Substitutions in an antibody Fv against a Caulobacteraceae tail assembly chaperone

The binder covers a patch of helices and loops on the tail assembly chaperone of a Caulobacteraceae bacterium, a surface that mixes charged and nonpolar side chains with exposed backbone. All structures and binding effects here come from computation and have yet to be tested at the bench.

Target sequence: MALTREQIKAKRGVRPRVPVEVPELGGTVYVARMTARERDDFEFMVTGGKVGMPTTPKNIRAKFCTLVCVKEDGTRMFEEDDAEWIGDLDTNVVQAIVDEGFRLNGIGVNALEDATKN

Starting Fv: VH: QVQLVQSGAEVKETGESLNISCKVSGNSSRYAWDSWVRQMPGNGLEWMGRILPSRSITNYRPSFQGHVTISADKSTSTAYLQWRSLKASDTAMYYCARRELESLFSRNFPGWLGIWGQGTMVTVSS VL: EIVMTQSPLTLPVTPGAPASISCRSSQSLETPEVDISLDWYLQKPGQSPQLLIYLVSNRFSGVPDRFSGSGSGTDFTLKISRVEAEDVGVYYCMQSTYWPDFGQGTRLEIK

Backbone model:
Amino acid sequence: MALTREQIKAKRGVRPRVPVEVPELGGTVYVARMTARERDDFEFMVTGGKVGMPTTPKNIRAKFCTLVCVKEDGTRMFEEDDAEWIGDLDTNVVQAIVDEGFRLNGIGVNALEDATKN
Amino acid sequence: QVQLVQSGAEVKETGESLNISCKVSGNSSRYAWDSWVRQMPGNGLEWMGRILPSRSITNYRPSFQGHVTISADKSTSTAYLQWRSLKASDTAMYYCARRELESLFSRNFPGWLGIWGQGTMVTVSS
Amino acid sequence: EIVMTQSPLTLPVTPGAPASISCRSSQSLETPEVDISLDWYLQKPGQSPQLLIYLVSNRFSGVPDRFSGSGSGTDFTLKISRVEAEDVGVYYCMQSTYWPDFGQGTRLEIK
């Protein structure tokens, strides 16, 4: 049965999310599949952005966290500027988020393919 | 184990075309830059340019722009360095090297140009 | 184009002694938006180059801890705390904060 324009529009922001245990903080952070816009932002960040500067963005792990972290209801947890303080968190916390974000968003080798098939 | 396997040595004459290849062996990241590096006989290393195969984005050192073409075939995981018309000064060893993006995000994996091909010697005579 | 100047160009070292290689860029590699991308590579005789250090100071996987990198601005250093015979070869710095430029190389020799 073909979807209507309004049925598609009603699904804005609806995407898979998974809990990630972060015992260093005593809780759980939700990591989501990026929206199309967020995926474009990620690709701009990692493909150079600006002519003449190959890209190694400062604080790249924290910036990625702002793209993939969501609240339990699936809405964005962080704004872009939050990367500044996220970069000061325990490296194991940030890495756990990054690892799951890669898996869920089909980035990197093998493990990300498995996540997108689930 | 990701490996870069380059095509064999080439002996050519000036004015001929040439296409050398760099094939990724093993499971490789979707987001990786493949660079070409020239080493002229008795000299140091010289970065020529790169390609992001997933998006077909290329960047060239200005001195090589227009002289060589960098391309890739995603279906075969192969990057290419091509000349339409070789010069004697193109005699060199050519390396491909890979920069896998996820290495920036992993505490346990190699960084930057950590994966190098074995080199392709190109000899151009008149 | 950024000129990367290495010093010394030839470095004879007694086995077991420390070694230090300098790399200077013609302009600062510091920017507000990206990390300093300064790498060190070793090309052993007859081999392809291999990555030793990336982003100034991070050791590549499998690189012994006797290798360390440091620096900022225009001045960068690779140190080997105790040179071994297997360390012989040509060392290159490379910046890629901008479009990549290699240094001219430093040949490390055992005397």

HC and LC mark the binder's heavy and light chains, each numbered sequentially. Every mutant is made from, and compared with, the current lead, initially the starting Fv.

1. LC W99, in CDR-L3, rests against target G52 and P54. What does LC W99P do? Prediction: binding is stronger, and this mutant becomes the current lead. Proline only grazes target M53, while HC E102 reaches target G108 and HC R55 trades its salt bridge with target E43 for a hydrogen bond to target T47. Removing the bulky ring may let the Fv settle differently.

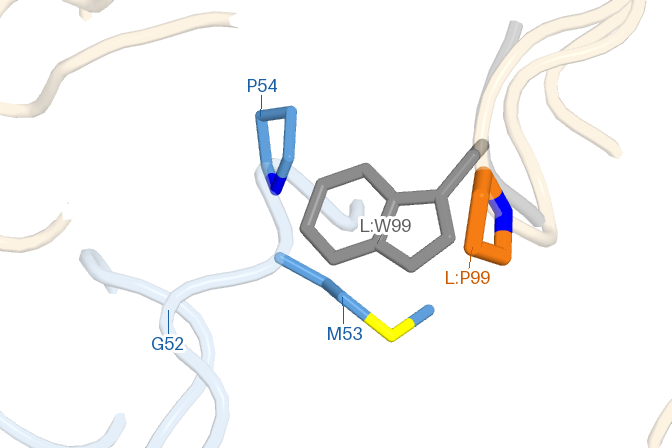
LC W99P beside target G52, M53 and P54, with the old side chain gray, the new one orange and target residues blue. Here and below, any dashes link polar atoms that lie close in one sampled model; the text counts only contacts that most of the models share.

2. LC V34, in CDR-L1, lies against target T55 and T56. How does LC V34T compare? Prediction: the mutant ranks about level and is not kept. Threonine touches the same residues, probably because it shares valine's branched shape.

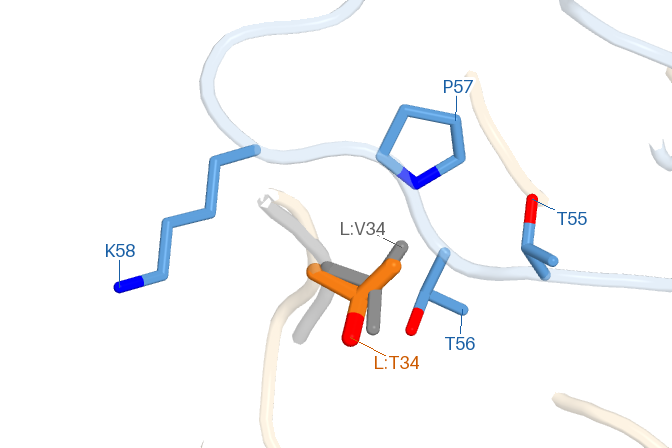
LC V34T with target T55 through K58.

3. HC R30, in CDR-H1, hydrogen-bonds to the target G106 backbone near the like-charged target R39. HC S106, in CDR-H3, bonds through its backbone to target R61. What follows from HC R30S + HC S106Q? Prediction: binding is essentially unchanged, so the lead stays. Serine keeps the bond to target G106, while glutamine hardly reaches target R61. Removing the charge conflict brings no net gain in this pairing.

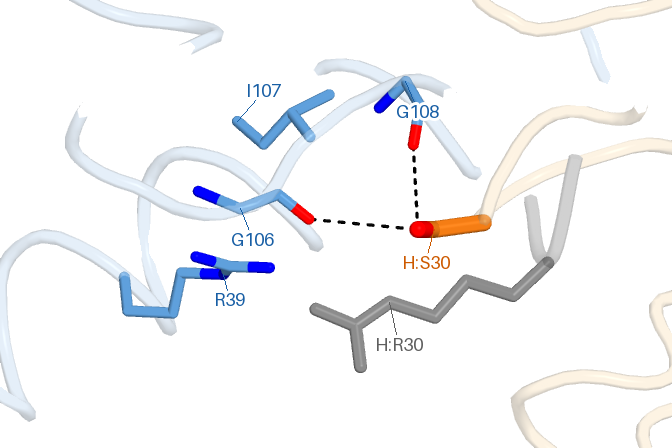
HC R30S with target R39 and G106 through G108.

4. HC L52, in CDR-H2, leans on target T47. What happens with HC L52R? Prediction: the mutant ranks far worse and is dropped. No reliable bound structure emerges, so its contacts cannot be read. Despite the nearby acidic target E43, a positive charge may be hard to accommodate where leucine sat.

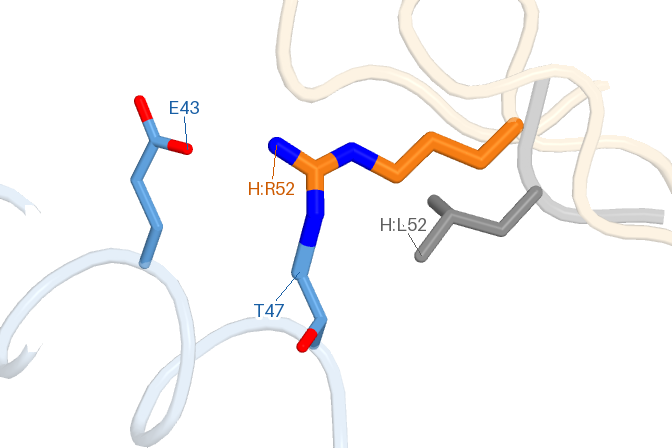
HC L52R near target E43 and T47.

5. With HC L52 still against target T47, what about HC L52Y? Prediction: there is no clear difference, and leucine stays. Tyrosine touches target T47 and hydrogen-bonds to target E43, and HC R55 forms salt bridges with target D40 and E43. However, HC Y31 loses its hold on target E43, so gains and losses may cancel.

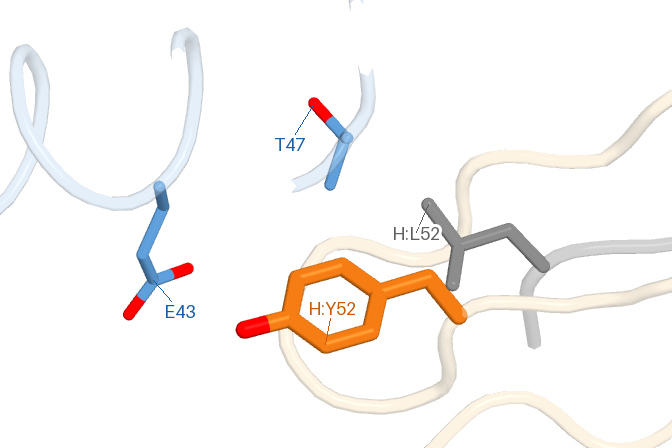
HC L52Y near target E43 and T47.

6. HC R30 still bonds to target G106 near target R39, and HC L52 meets target T47. How does HC R30N + HC L52W fare? Prediction: the pair is computed to be favorable and joins the lead. Asparagine hydrogen-bonds to the backbone of target G106 and G108 without a charge conflict. Tryptophan lies against target G52, HC W33 bonds to that glycine's backbone, and HC R55 regains its bridge to target E43. Both substitutions plausibly suit these open loop surfaces, but neither can be credited alone.

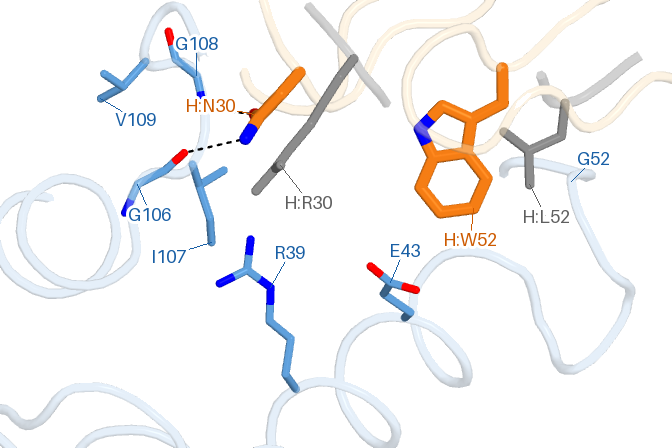
HC R30N + HC L52W with target R39, E43, G52 and G106 through V109.

7. HC W33, in CDR-H1, now bonds to the target G52 backbone and covers target P54. What is the effect of HC W33D? Prediction: binding is much weaker, and tryptophan stays. Aspartate still touches target P54, but the bond to target G52 disappears, as does that between HC R99 and target T55. A carboxylate probably cannot replace a ring that offers both a hydrogen-bond donor and a broad nonpolar face.

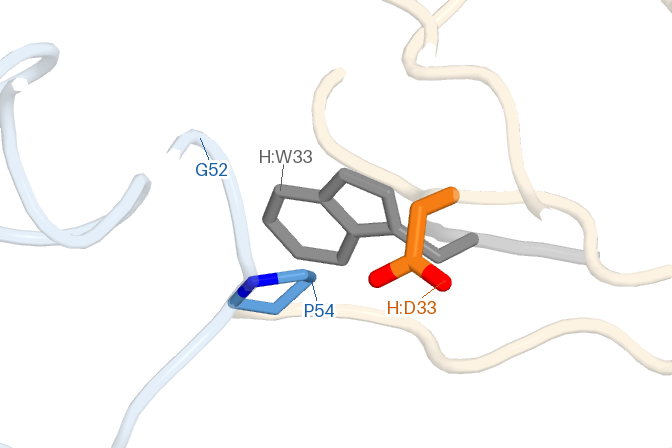
HC W33D with target G52 and P54.

8. HC R55, in CDR-H2, forms a salt bridge with target E43, while LC E33, in CDR-L1, pairs backbone to backbone with target K58. Where does HC R55P + LC E33Q land? Prediction: it ranks worse and is set aside. Glutamine preserves the backbone pairing, but proline makes no lasting contact, and HC W33 loses its bond to target G52. The missing salt bridge is a plausible cause, though the substitutions are not separated.

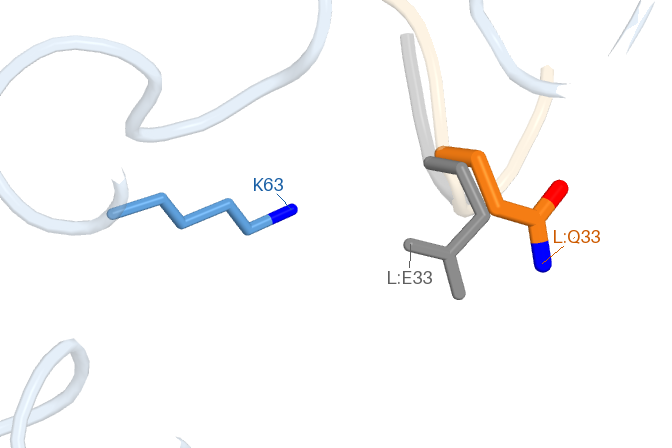
LC E33Q with target K63.

9. HC R50, in CDR-H2, lies against target M53 and P54. What does HC R50L bring? Prediction: binding is stronger, making this the current lead. Leucine keeps those contacts, and HC W47 and HC N59 also close around target M53. Methionine and proline offer a charge little compensation, so a compact nonpolar neighbor likely suits them better.

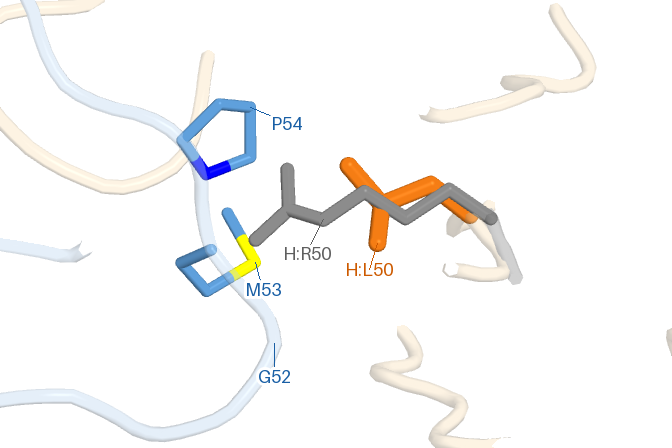
HC R50L with target G52, M53 and P54.

10. HC S106 now only brushes target R61. LC D35, in CDR-L1, pairs with the target T56 backbone and touches target K58. Does HC S106N + LC D35Y matter? Prediction: the ranking hardly moves, and neither is kept. Asparagine remains peripheral, while tyrosine retains the backbone bond and spreads over target T56, P57 and K58. Broader contact need not mean stronger predicted binding.

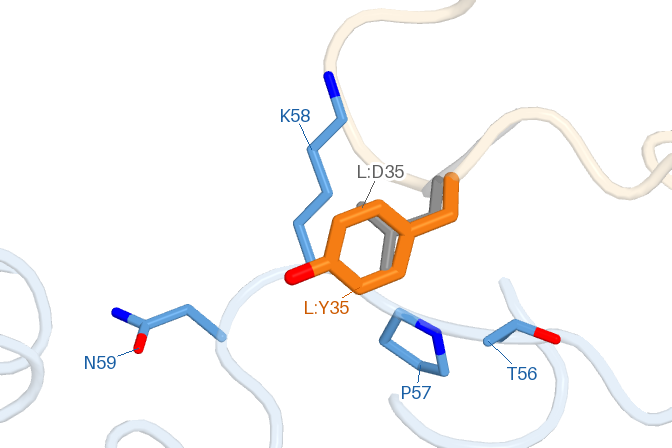
LC D35Y with target T56 through N59.

11. HC R55 bridges to target E43, and LC S37, in CDR-L1, just reaches target T56. What comes of HC R55H + LC S37F? Prediction: the combination is computed to be unfavorable and is discarded. Histidine offers target E43 a hydrogen bond in place of the salt bridge. Phenylalanine meets target T56, but LC L55 loses contact there. As in mutant 8, losing the charge pair may matter, although a second substitution again clouds the cause.

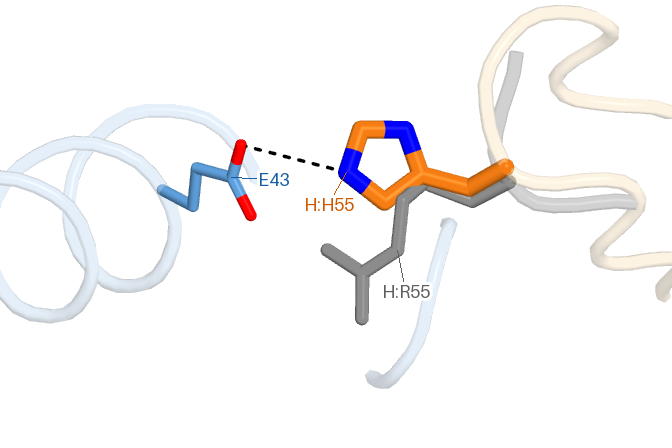
HC R55H with target E43.

12. HC S28, in CDR-H1, skims target G108 and V109, while LC T31, in CDR-L1, makes a backbone hydrogen bond to target K58. How about HC S28V + LC T31I? Prediction: binding stays about the same, as does the lead. Valine remains marginal, and isoleucine has no steady contact, suggesting that these edge positions contribute little.

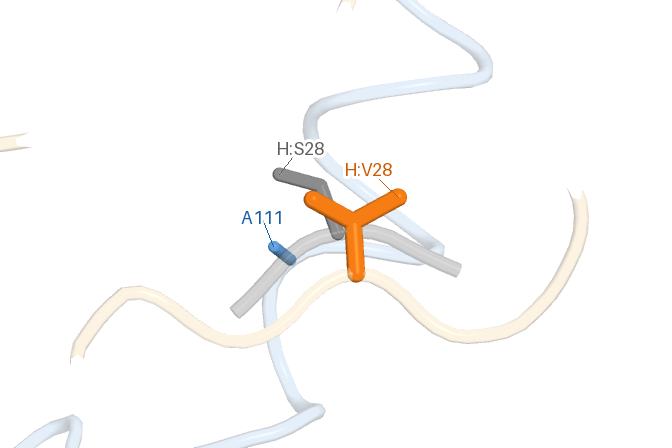
HC S28V with target A111.

13. HC N59, in CDR-H2, bonds to the target V51 backbone and touches target M53. HC E102, in CDR-H3, contacts target F102 and G108 and bonds to the target V109 backbone. What results from HC N59G + HC E102Y? Prediction: binding is weaker, so both are left behind. Glycine loses its hold on the target, and tyrosine lies against target F102, G108 and V109 without the hydrogen bond. Either loss could be responsible.

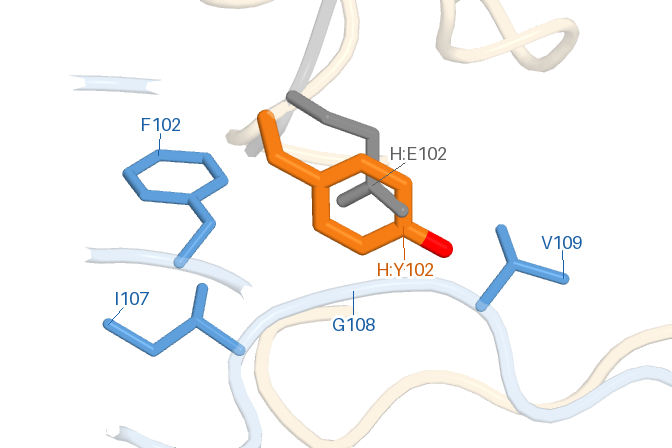
HC E102Y with target F102 and I107 through V109.

14. Given those same HC E102 contacts, what does HC E102P do by itself? Prediction: it ranks worse, and glutamate remains. Proline still touches target F102 and G108 but, like tyrosine, lacks the bond to target V109. That bond probably matters, although proline could also constrain CDR-H3.

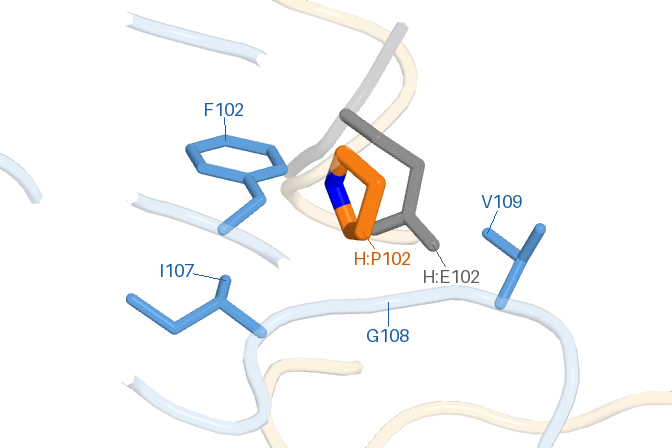
HC E102P with target F102 and I107 through V109.

15. HC F109, in CDR-H3, and LC V34 both touch target T56. What changes with HC F109R + LC V34S? Prediction: no appreciable shift appears, and the lead is retained. Arginine only grazes target V109, and serine sits loosely beside target T56 through K58. The original contacts appear dispensable, perhaps because other residues also hold this loop.

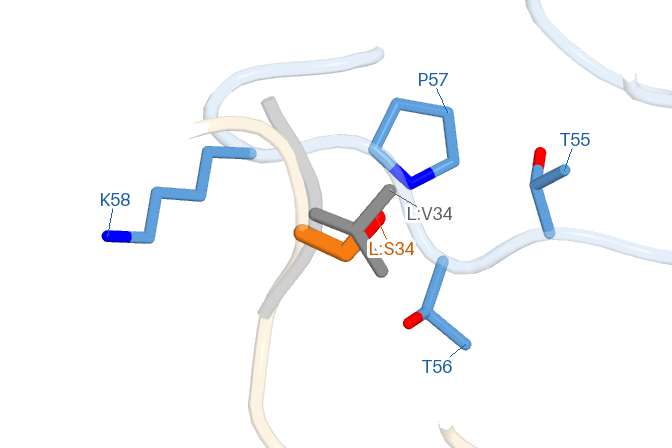
LC V34S with target T55 through K58.

16. HC N27, in CDR-H1, touches target V109. HC F105, in CDR-H3, nestles among target I60, R61, F64, V98 and F102. How does HC N27F + HC F105R rank? Prediction: it is computed to be unfavorable and is not adopted. The new phenylalanine meets target N110. Arginine lies by target D99 and F102, with a backbone bond to target Q95, and HC L104 shifts toward target R61, Q95 and F102. Losing the ring from a largely nonpolar pocket is the likelier cause, though it is not isolated.

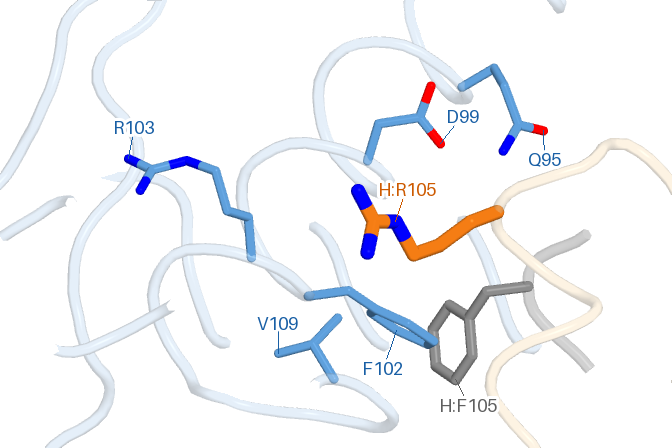
HC F105R with target Q95, D99, F102, R103 and V109, the old binder overlaid on the new pose.

The best design overall is mutant 9, carrying LC W99P + HC R30N + HC L52W + HC R50L. It ranks far better than the starting Fv, and its interface is modelled with confidence.

Final Fv: VH: QVQLVQSGAEVKETGESLNISCKVSGNSSNYAWDSWVRQMPGNGLEWMGLIWPSRSITNYRPSFQGHVTISADKSTSTAYLQWRSLKASDTAMYYCARRELESLFSRNFPGWLGIWGQGTMVTVSS VL: EIVMTQSPLTLPVTPGAPASISCRSSQSLETPEVDISLDWYLQKPGQSPQLLIYLVSNRFSGVPDRFSGSGSGTDFTLKISRVEAEDVGVYYCMQSTYPPDFGQGTRLEIK

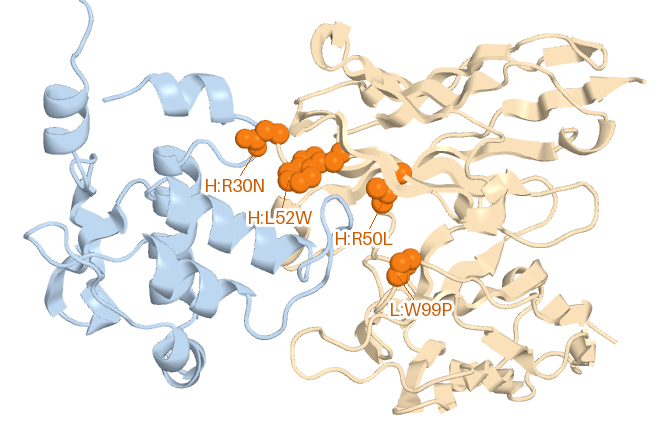
The final complex, with the target pale blue, the binder pale orange and side chains that differ from the start as orange spheres.

What does this target want? The predictions favor nonpolar cover for target M53 and P54, from leucine at HC 50 and tryptophan at HC 33, with proline preferred to tryptophan at LC 99. They favor hydrogen bonds to the target's loop backbone from HC W33 and HC E102, and probably HC N30 and HC N59. With less certainty, since these substitutions come in pairs, they favor phenylalanine at HC 105 in the helical pocket, arginine at HC 55 opposite target E43, and tryptophan at HC 52, which finally rests on target E43 and T47.

The predictions argue against aspartate at HC 33, arginine at HC 50 or 52, proline at HC 102, and probably arginine at HC 105. The substitutions tried at HC 28, 106 and 109 and at LC 31, 34 and 35 offer no clear computed gain.